# Editing a nanobody against a DUF5062 protein

The starting design is a 122-residue nanobody that sits across a helical face and an adjoining loop of a DUF5062 domain-containing protein from Gammaproteobacteria. All structures here are modelled, and outcomes reflect computed predictions rather than measured affinities.

Target: MKKIKHEAQLLKKALQIGEQYARKRGFATFDEGTSNKVKIECIYRLLVEDKVLVPLAVDKEDGPNMKHKLVLWIHKQLPEGHPLLQD

Starting nanobody: QVQLVESGGGSVQAGGSLRLSCAASGSISSILVMGWYRQAPGKQRELVAAITWSGFTDYADFVKGRFTISRDNAKNTVYLQMNSLKPEDTAVYYCKAVARISSSGPRYRNYWGQGTQVTVSS

Folding the sequences together gives this model.
């Protein structure tokens, strides 16, 4: 697994953008107090079903790996020179 | 289409227990999350508990370990075991599912049950 700097900040952005993505596709917004674990799985599965992400293998489909998929999803979308891409 | 049918509501004395069930039926291709909300008269509807397909759970702070959500994925059914009930728990309890149906394409939608009354007397 590739080492990613700023993983926590990238996850925060991934959840933010993922919620916007979900809203535009008719998925209801998450209620206040929804845990990150629930948000991560919901956004991950939505993106897989919309073919935005290649699904994890069944034996690798756990919380940490779903989180990492979302982090990579955002990492690839940031413009070069973005502070979150820098060491 | 998707129908959510709640059962298990009723009246109990404070300190008692109830178990709510909610079965989802229809042309369902996937259910992302199911949960329970409640609404007392004059109050806003609030989350009680939610559970994902993988079994991750969220509980509202007022639950304080008294309620347990579980699901049977094979039956598209969610349960809410409610213990140590208080008069403050009196409300209409609604089941919610975030589901995708086979005939509507790739969109997930919210589906709600009609609600079941829970009354806890002192």
């Amino acid at each position: 697994m590739k080492k990613i700097k700023h993983e926590a900040q990238l996850l925060k952005k991934a959840l933010q953008i993922g919620e916007q993505y979900a809203r535009k596709r008719g998925f209801a917004t998450f209620d206040e107090g929804t845990s990150n674990k629930v948000k991560i799985e919901c956004i991950y599965r939505l993106l897989v079903e919309d073919k935005v992400l290649v699904p994890l293998a069944v034996d690798k489909e756990d919380g940490p790996n779903m989180k990492h998929k979302l982090v990579l999803w955002i990492h690839k979308q940031l413009p070069e020179g973005h502070p979150l891409l820098q060491d | 289409q998707v129908q959510l049918v709640e059962s298990g509501g009723g009246s109990v004395q404070a300190g008692g227990s109830l178990r709510l069930s909610c079965a989802a039926s229809g042309s369902i291709s996937s259910i992302l999350v199911m949960g329970w909300y409640r609404q007392a008269p004059g109050k806003q509807r609030e989350l009680v508990a939610a559970i994902t397909w993988s079994g991750f759970t969220d509980y509202a702070d007022f639950v304080k370990g008294r309620f347990t959500i579980s699901r049977d994925n094979a039956k598209n059914t969610v349960y809410l075991q409610m213990n140590s009930l208080k008069p403050e728990d009196t409300a209409v309890y609604y089941c919610k599912a975030v589901a995708r149906i086979s005939s509507s394409g790739p969109r997930y939608r919210n589906y709600w049950g009609q609600g079941t009354q829970v009354t806890v007397s002192s």

Numbering is sequential along each chain, not by an antibody scheme. The nanobody's L32, V33, V98 and Y108 cover a hydrophobic patch formed by the target's F27, C42 and L46. Beside it, the binder's S30, R100 and Y108 converge on target E49. CDR2 lies along the helix carrying target K37, V38 and E41, and framework Y37 hydrogen-bonds to target D31. Each mutant is made from, and compared with, the best design so far, which I call the working design.

## L32E + S54T

The L32E + S54T mutant shows much weaker predicted binding. In CDR1, L32 lies against target F27, C42 and R45, while S54 in CDR2 hydrogen-bonds to target E41 and R45. The mutant cannot be placed reliably. Burying a carboxylate is a plausible cost, but the two edits cannot be separated, and neither is kept.

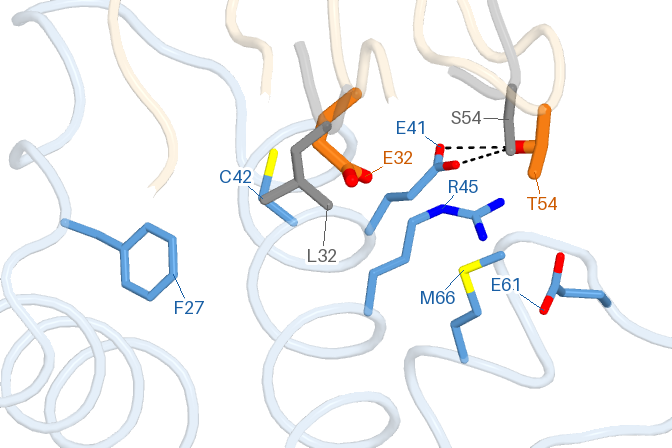
L32E + S54T near target F27, E41, C42 and R45, with old side chains gray, new ones orange and target residues blue. Dashes in these pictures mark polar contacts in a single prediction; only those that persist from model to model count as bonds in the text.

## V98P

With V98P, the modelled hold on the target is stronger. This CDR3 position touches target F27 as either valine or proline, and the binder's L32 now also reaches target L46. Proline keeps the contact nonpolar and may steady the base of the loop. This becomes the working design.

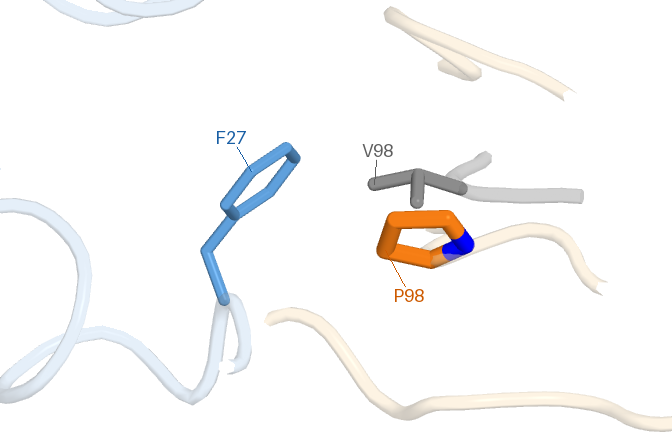
V98P beside target F27.

## N110T

From what the model says, N110T likely diminishes binding sharply. N110, late in CDR3, only grazes target G26 and A28, yet the threonine mutant has no dependable pose. Such light contacts do not explain the loss. Asparagine stays.

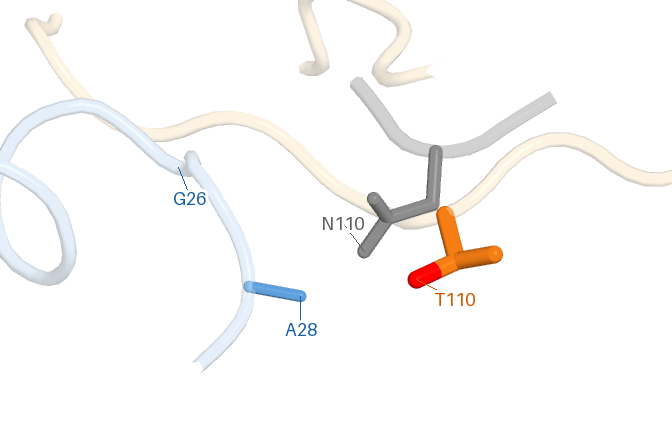
N110T overlaid on the earlier pose, near target G26 and A28.

## R100Y + Y108M

The R100Y + Y108M mutant shows greatly reduced predicted binding. R100 forms salt bridges with target E49 and D50. Y108, also in CDR3, rests on target G26, F27 and L46, hydrogen-bonds to E49 and pairs backbones with R25. The pair removes both a charge and a hydroxyl from this acidic corner, and no convincing complex emerges. Both edits are dropped.

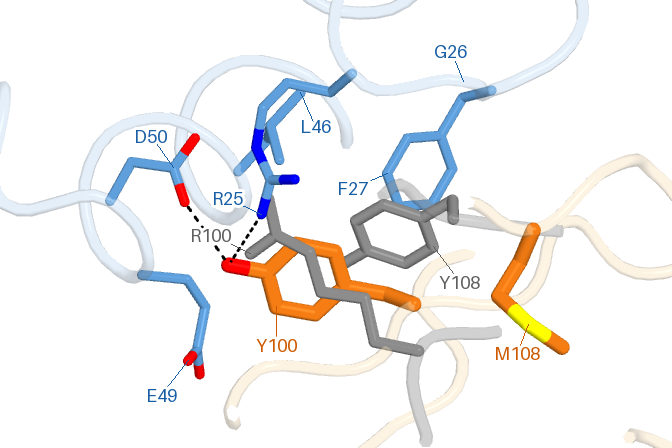
R100Y + Y108M among target F27, L46, E49 and D50.

## S30V

With S30V, the predicted hold is far weaker. This CDR1 serine hydrogen-bonds to target E49, whereas valine merely brushes it, and the binder's R107 also loses its packing against target R25. The carboxylate probably needs a donor here, which valine cannot supply. Serine stays.

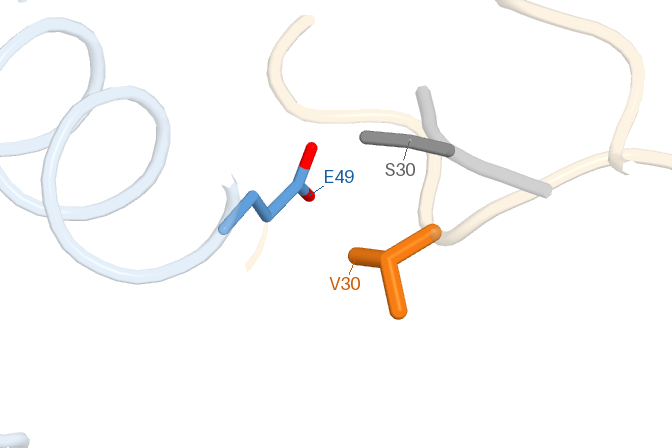
S30V beside target E49.

## R100T

The model suggests that R100T greatly diminishes binding. Threonine is short and neutral, so it cannot reproduce arginine's salt bridges to target E49 and D50, and the pose becomes uncertain. With the edit made alone, the inference that this long, positive side chain matters is firmer. It is discarded.

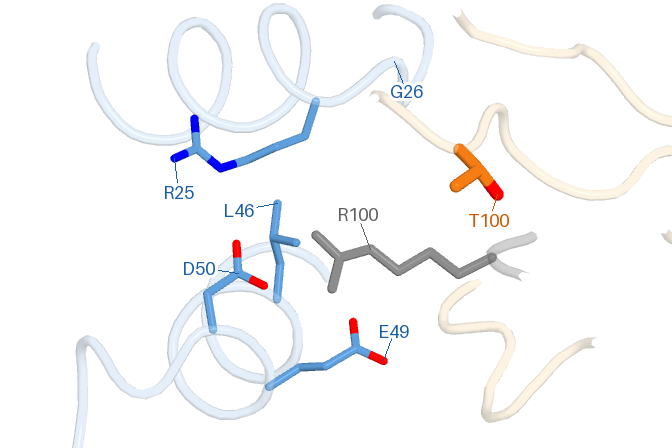
R100T overlaid on the earlier pose, near target E49 and D50.

## R109N

The R109N mutant shows much poorer predicted binding. This CDR3 arginine has only a glancing contact with target G26, but with asparagine the model finds no trustworthy placement. The contacts offer no explanation, and the edit is not kept.

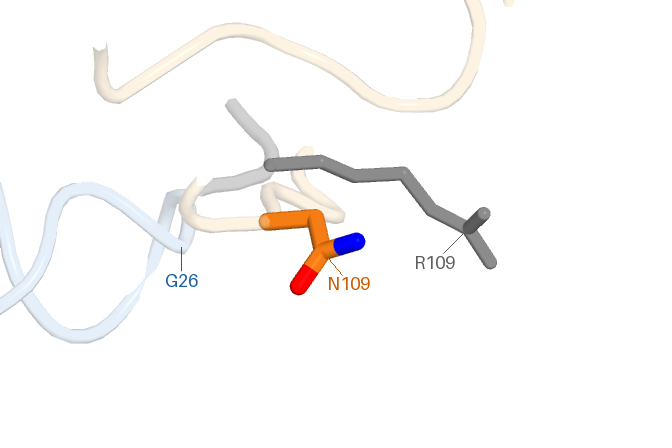
R109N overlaid on the earlier pose, near target G26.

## F56E

With F56E, the computed hold is much weaker. The CDR2 ring lies against target K37, E41 and G63, whereas glutamate only skims K37, V38 and E41. Losing a broad surface and bringing a negative charge toward E41 probably both hurt. In CDR3, P106 gains contact with target R25, while R107 and R100 lose their packing against R25 and E49 respectively. Phenylalanine stays.

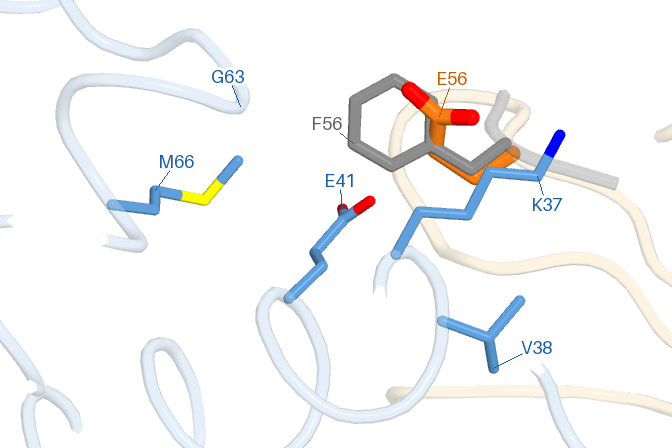
F56E near target K37, V38, E41 and G63.

## W53R

According to the model, W53R likely enhances binding. Both side chains lie against target R45, but arginine brings like charges together, and packing is lost between binder D58 and target V38 and between binder R100 and target E49. These contacts do not explain the gain, though a positive CDR2 residue may suit the nearby acidic E41 and E49. The edit joins V98P in the working design.

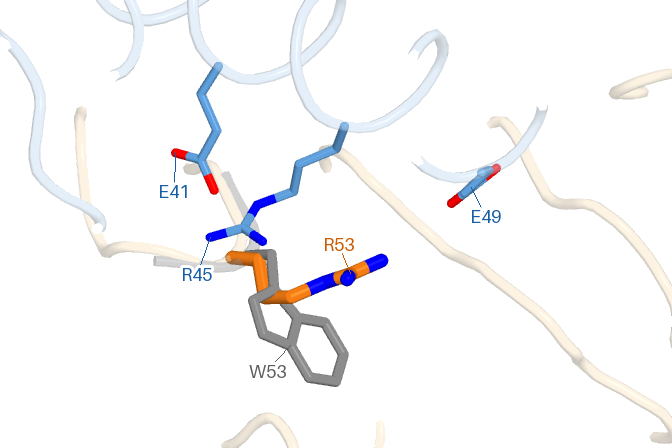
W53R near target E41, R45 and E49.

## N110D

The N110D mutant shows far weaker predicted binding. Asparagine just reaches target A28, while aspartate makes no consistent contact, and the nanobody shifts. Its S30 and L32 now pair with the backbone of target A28, giving up S30's bond to E49 and L32's contacts with R45 and L46. Since threonine also fares badly, asparagine may help shape CDR3. It stays.

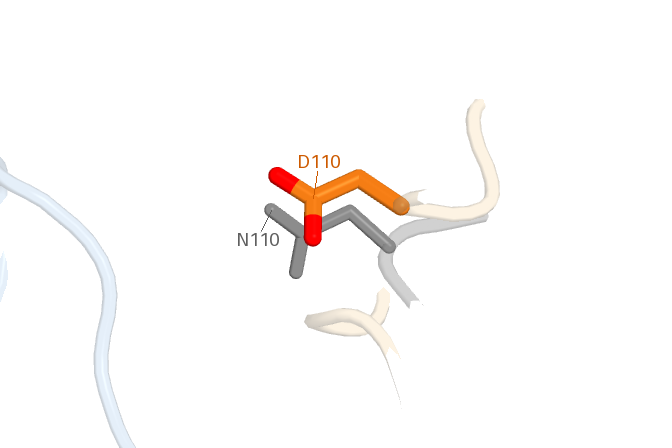
N110D, with the old binder overlaid on the new pose.

## V33L + P106G

With V33L + P106G, the modelled hold is stronger. In CDR1, valine touches target F27 and C42; leucine keeps these and extends to F30 and V38. Position 106 in CDR3 only grazes target R25 before and after. Better filling of the hydrophobic patch is an attractive explanation, but glycine may also help by freeing the loop, and neither is tested alone. Both are carried forward.

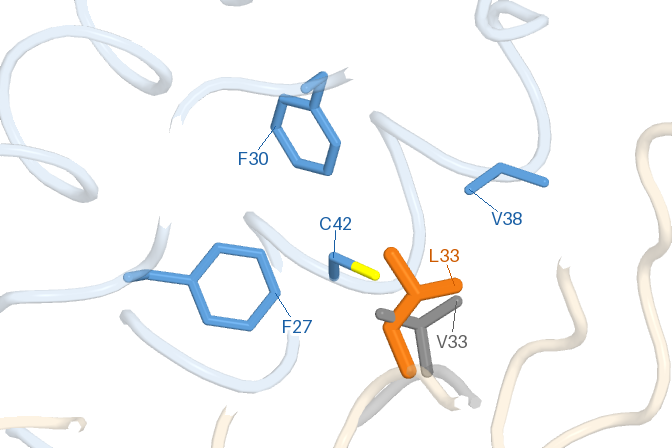
V33L among target F27, F30, V38 and C42.

## R107D

From what the model says, R107D likely has little effect on binding. This CDR3 arginine lies along target R25 and hydrogen-bonds to the backbone of K24. Aspartate keeps the R25 contact and trades that bond for a salt bridge to R25. The exchange seems roughly even, and the working design stands.

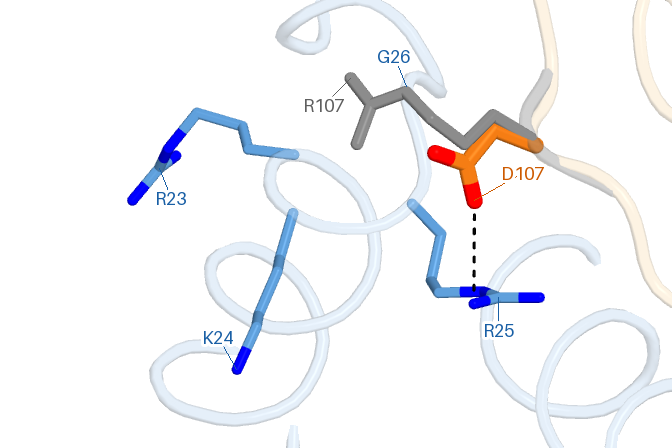
R107D near target K24 and R25.

## Y108D

The Y108D mutant shows sharply reduced predicted binding and has no reliable pose. Tyrosine spans target G26, F27 and L46 and donates a hydrogen bond to E49. Aspartate is presumably too small and polar for that surface, and its charge would sit poorly near E49. The edit is dropped.

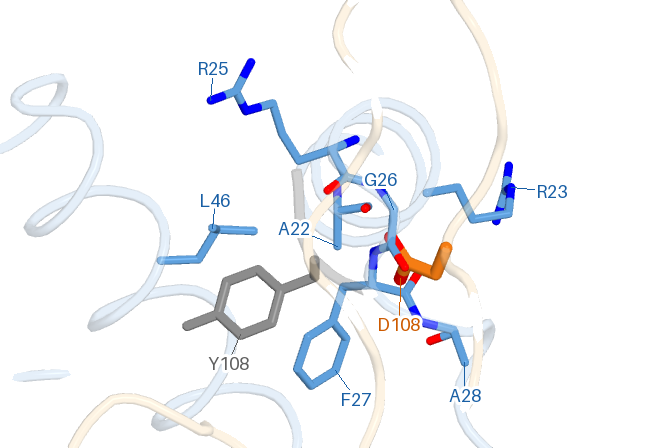
Y108D overlaid on the earlier pose, near target G26, F27 and L46.

## Y108Q

With Y108Q, the predicted hold is far weaker, and the placement is again uncertain. Glutamine is neutral and could donate a hydrogen bond, so unwanted charge cannot be the whole story at this position. The ring's coverage of target F27 and L46 probably matters. Tyrosine stays.

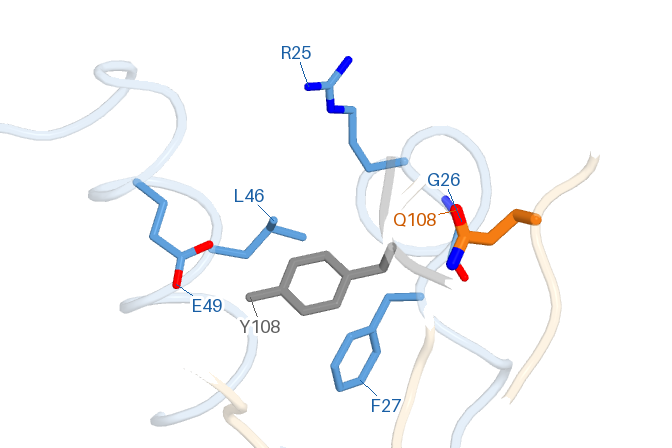
Y108Q overlaid on the earlier pose, near target F27, L46 and E49.

## L32M + Y108N

The model indicates that L32M + Y108N greatly diminishes binding. L32 contacts target F27, C42, R45 and L46, sharing F27 and L46 with Y108, and the mutant yields no credible complex. Given the other replacements at 108, losing tyrosine could be enough, so we learn little about methionine at 32. Neither edit is kept.

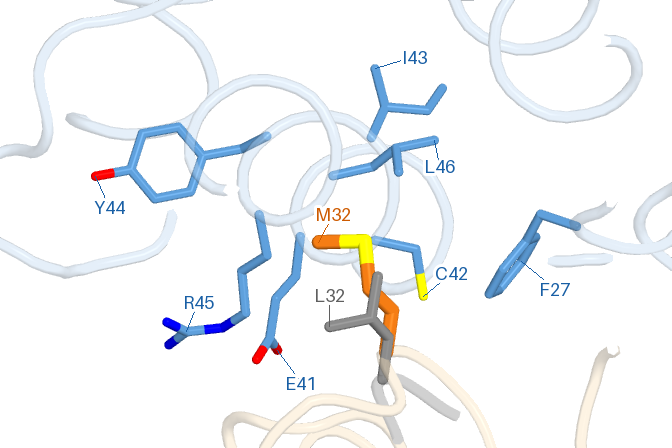
L32M overlaid on the earlier pose, among target F27, C42, R45 and L46.

## F56Y

The F56Y mutant shows essentially unchanged predicted binding. The ring still lies against target K37 and E41, and the contact with G63 becomes a hydrogen bond to its backbone. Taken with the glutamate result, this suggests that the aromatic surface is what counts. The working design keeps phenylalanine.

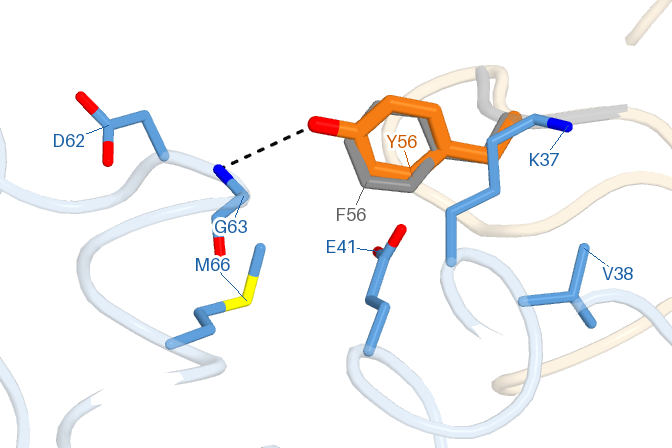
F56Y near target K37, E41 and G63.

## G105E

With G105E, the computed hold is about the same. The backbone of this CDR3 glycine hydrogen-bonds to target R25, whereas glutamate makes only faint contact and no salt bridge. Meanwhile, the backbone of binder T57 gains a bond to target K37, which may compensate. Glycine stays.

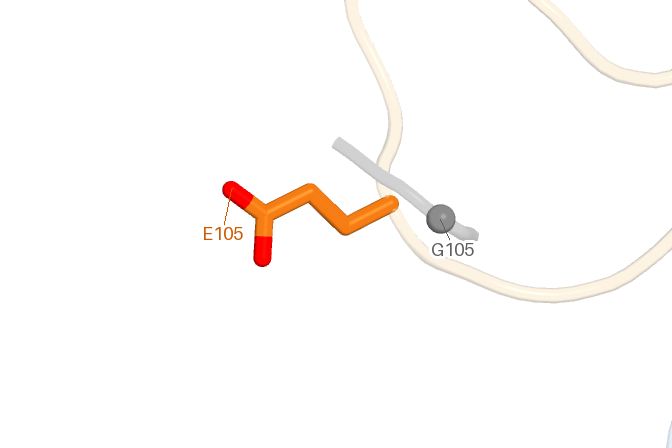
Close-up of G105E on the nanobody.

## R53K + S54G

According to the model, R53K + S54G likely leaves binding much as it is. In the working design, R53 now forms a salt bridge with target E49 as well as touching R45. Lysine keeps the R45 contact but loses both the bridge and the close approach of like charges. Glycine retains the backbone bond to target E41 without serine's side-chain bonds to E41 and R45. The lost bonds appear dispensable, although the edits could offset each other. Neither is adopted.

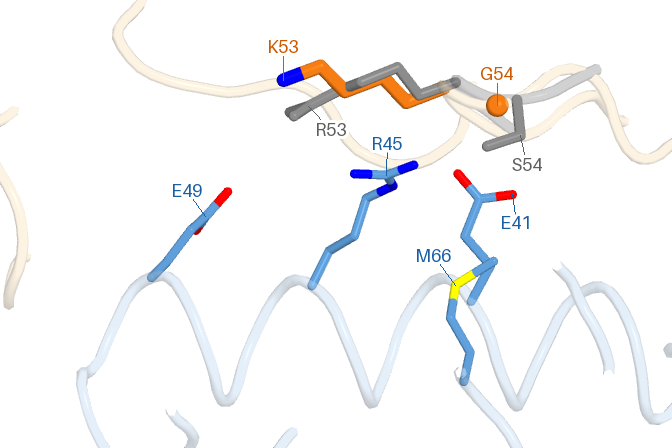
R53K + S54G near target E41, R45 and E49.

## R109Q

The R109Q mutant shows about the same predicted binding. Glutamine brushes target G26 just as arginine does. Positive charge therefore seems unnecessary here, and the large loss with asparagine may reflect its shorter side chain or backbone preferences. The working design is unchanged.

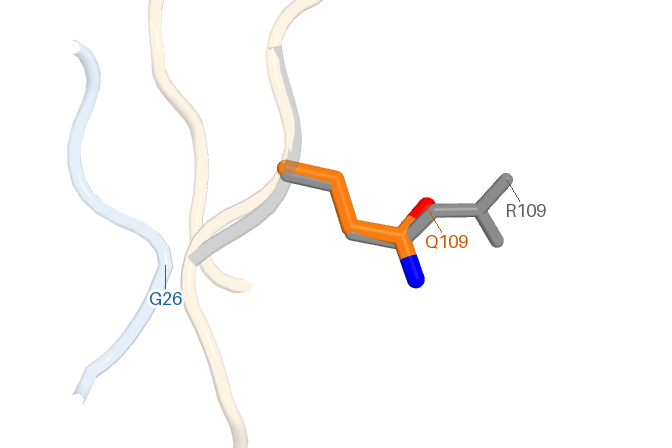
R109Q beside target G26.

## V33L + W53R + V98P + P106G

The best design overall carries these four edits. It is predicted to bind far better than the start, with a confidently modelled interface.

Final nanobody: QVQLVESGGGSVQAGGSLRLSCAASGSISSILLMGWYRQAPGKQRELVAAITRSGFTDYADFVKGRFTISRDNAKNTVYLQMNSLKPEDTAVYYCKAPARISSSGGRYRNYWGQGTQVTVSS

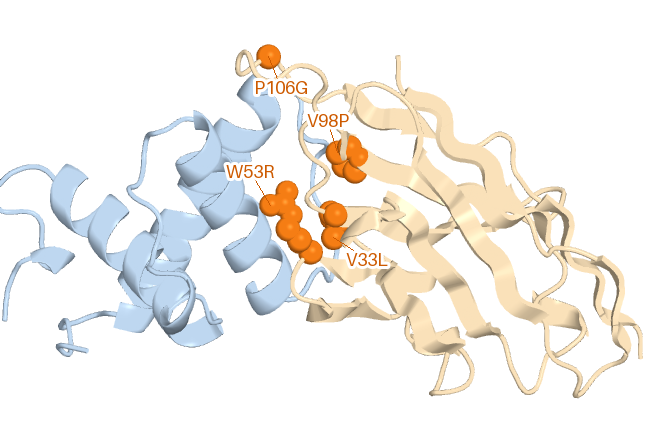
The final complex, with the target pale blue, the binder pale orange and side chains that differ from the start as orange spheres.

## What this target wants

The predictions favor nonpolar coverage of target F27, F30, V38, C42 and L46, supplied by the binder's L32, L33, P98 and Y108. Tyrosine at 108 suits the site by combining a broad ring with a donor for target E49, and every mutant lacking it fares far worse. The evidence for the two leucines is less direct, since neither position is edited alone.

At target E49 and D50, the predictions favor a small hydrogen-bond donor at binder position 30 and arginine at 100. In CDR2, they prefer arginine to tryptophan at 53, and an aromatic ring, phenylalanine or tyrosine, at 56 against target K37 and E41.

Binder positions 105 and 107 tolerate acidic residues without a predicted gain, and 109 accepts glutamine. The edits to avoid are acids at 56, 108 or 110, loss of the polar partners of target E49 at 30 and 100, threonine at 110 and asparagine at 109. Those last two show that a residue with very little target contact can still matter greatly to the modelled complex.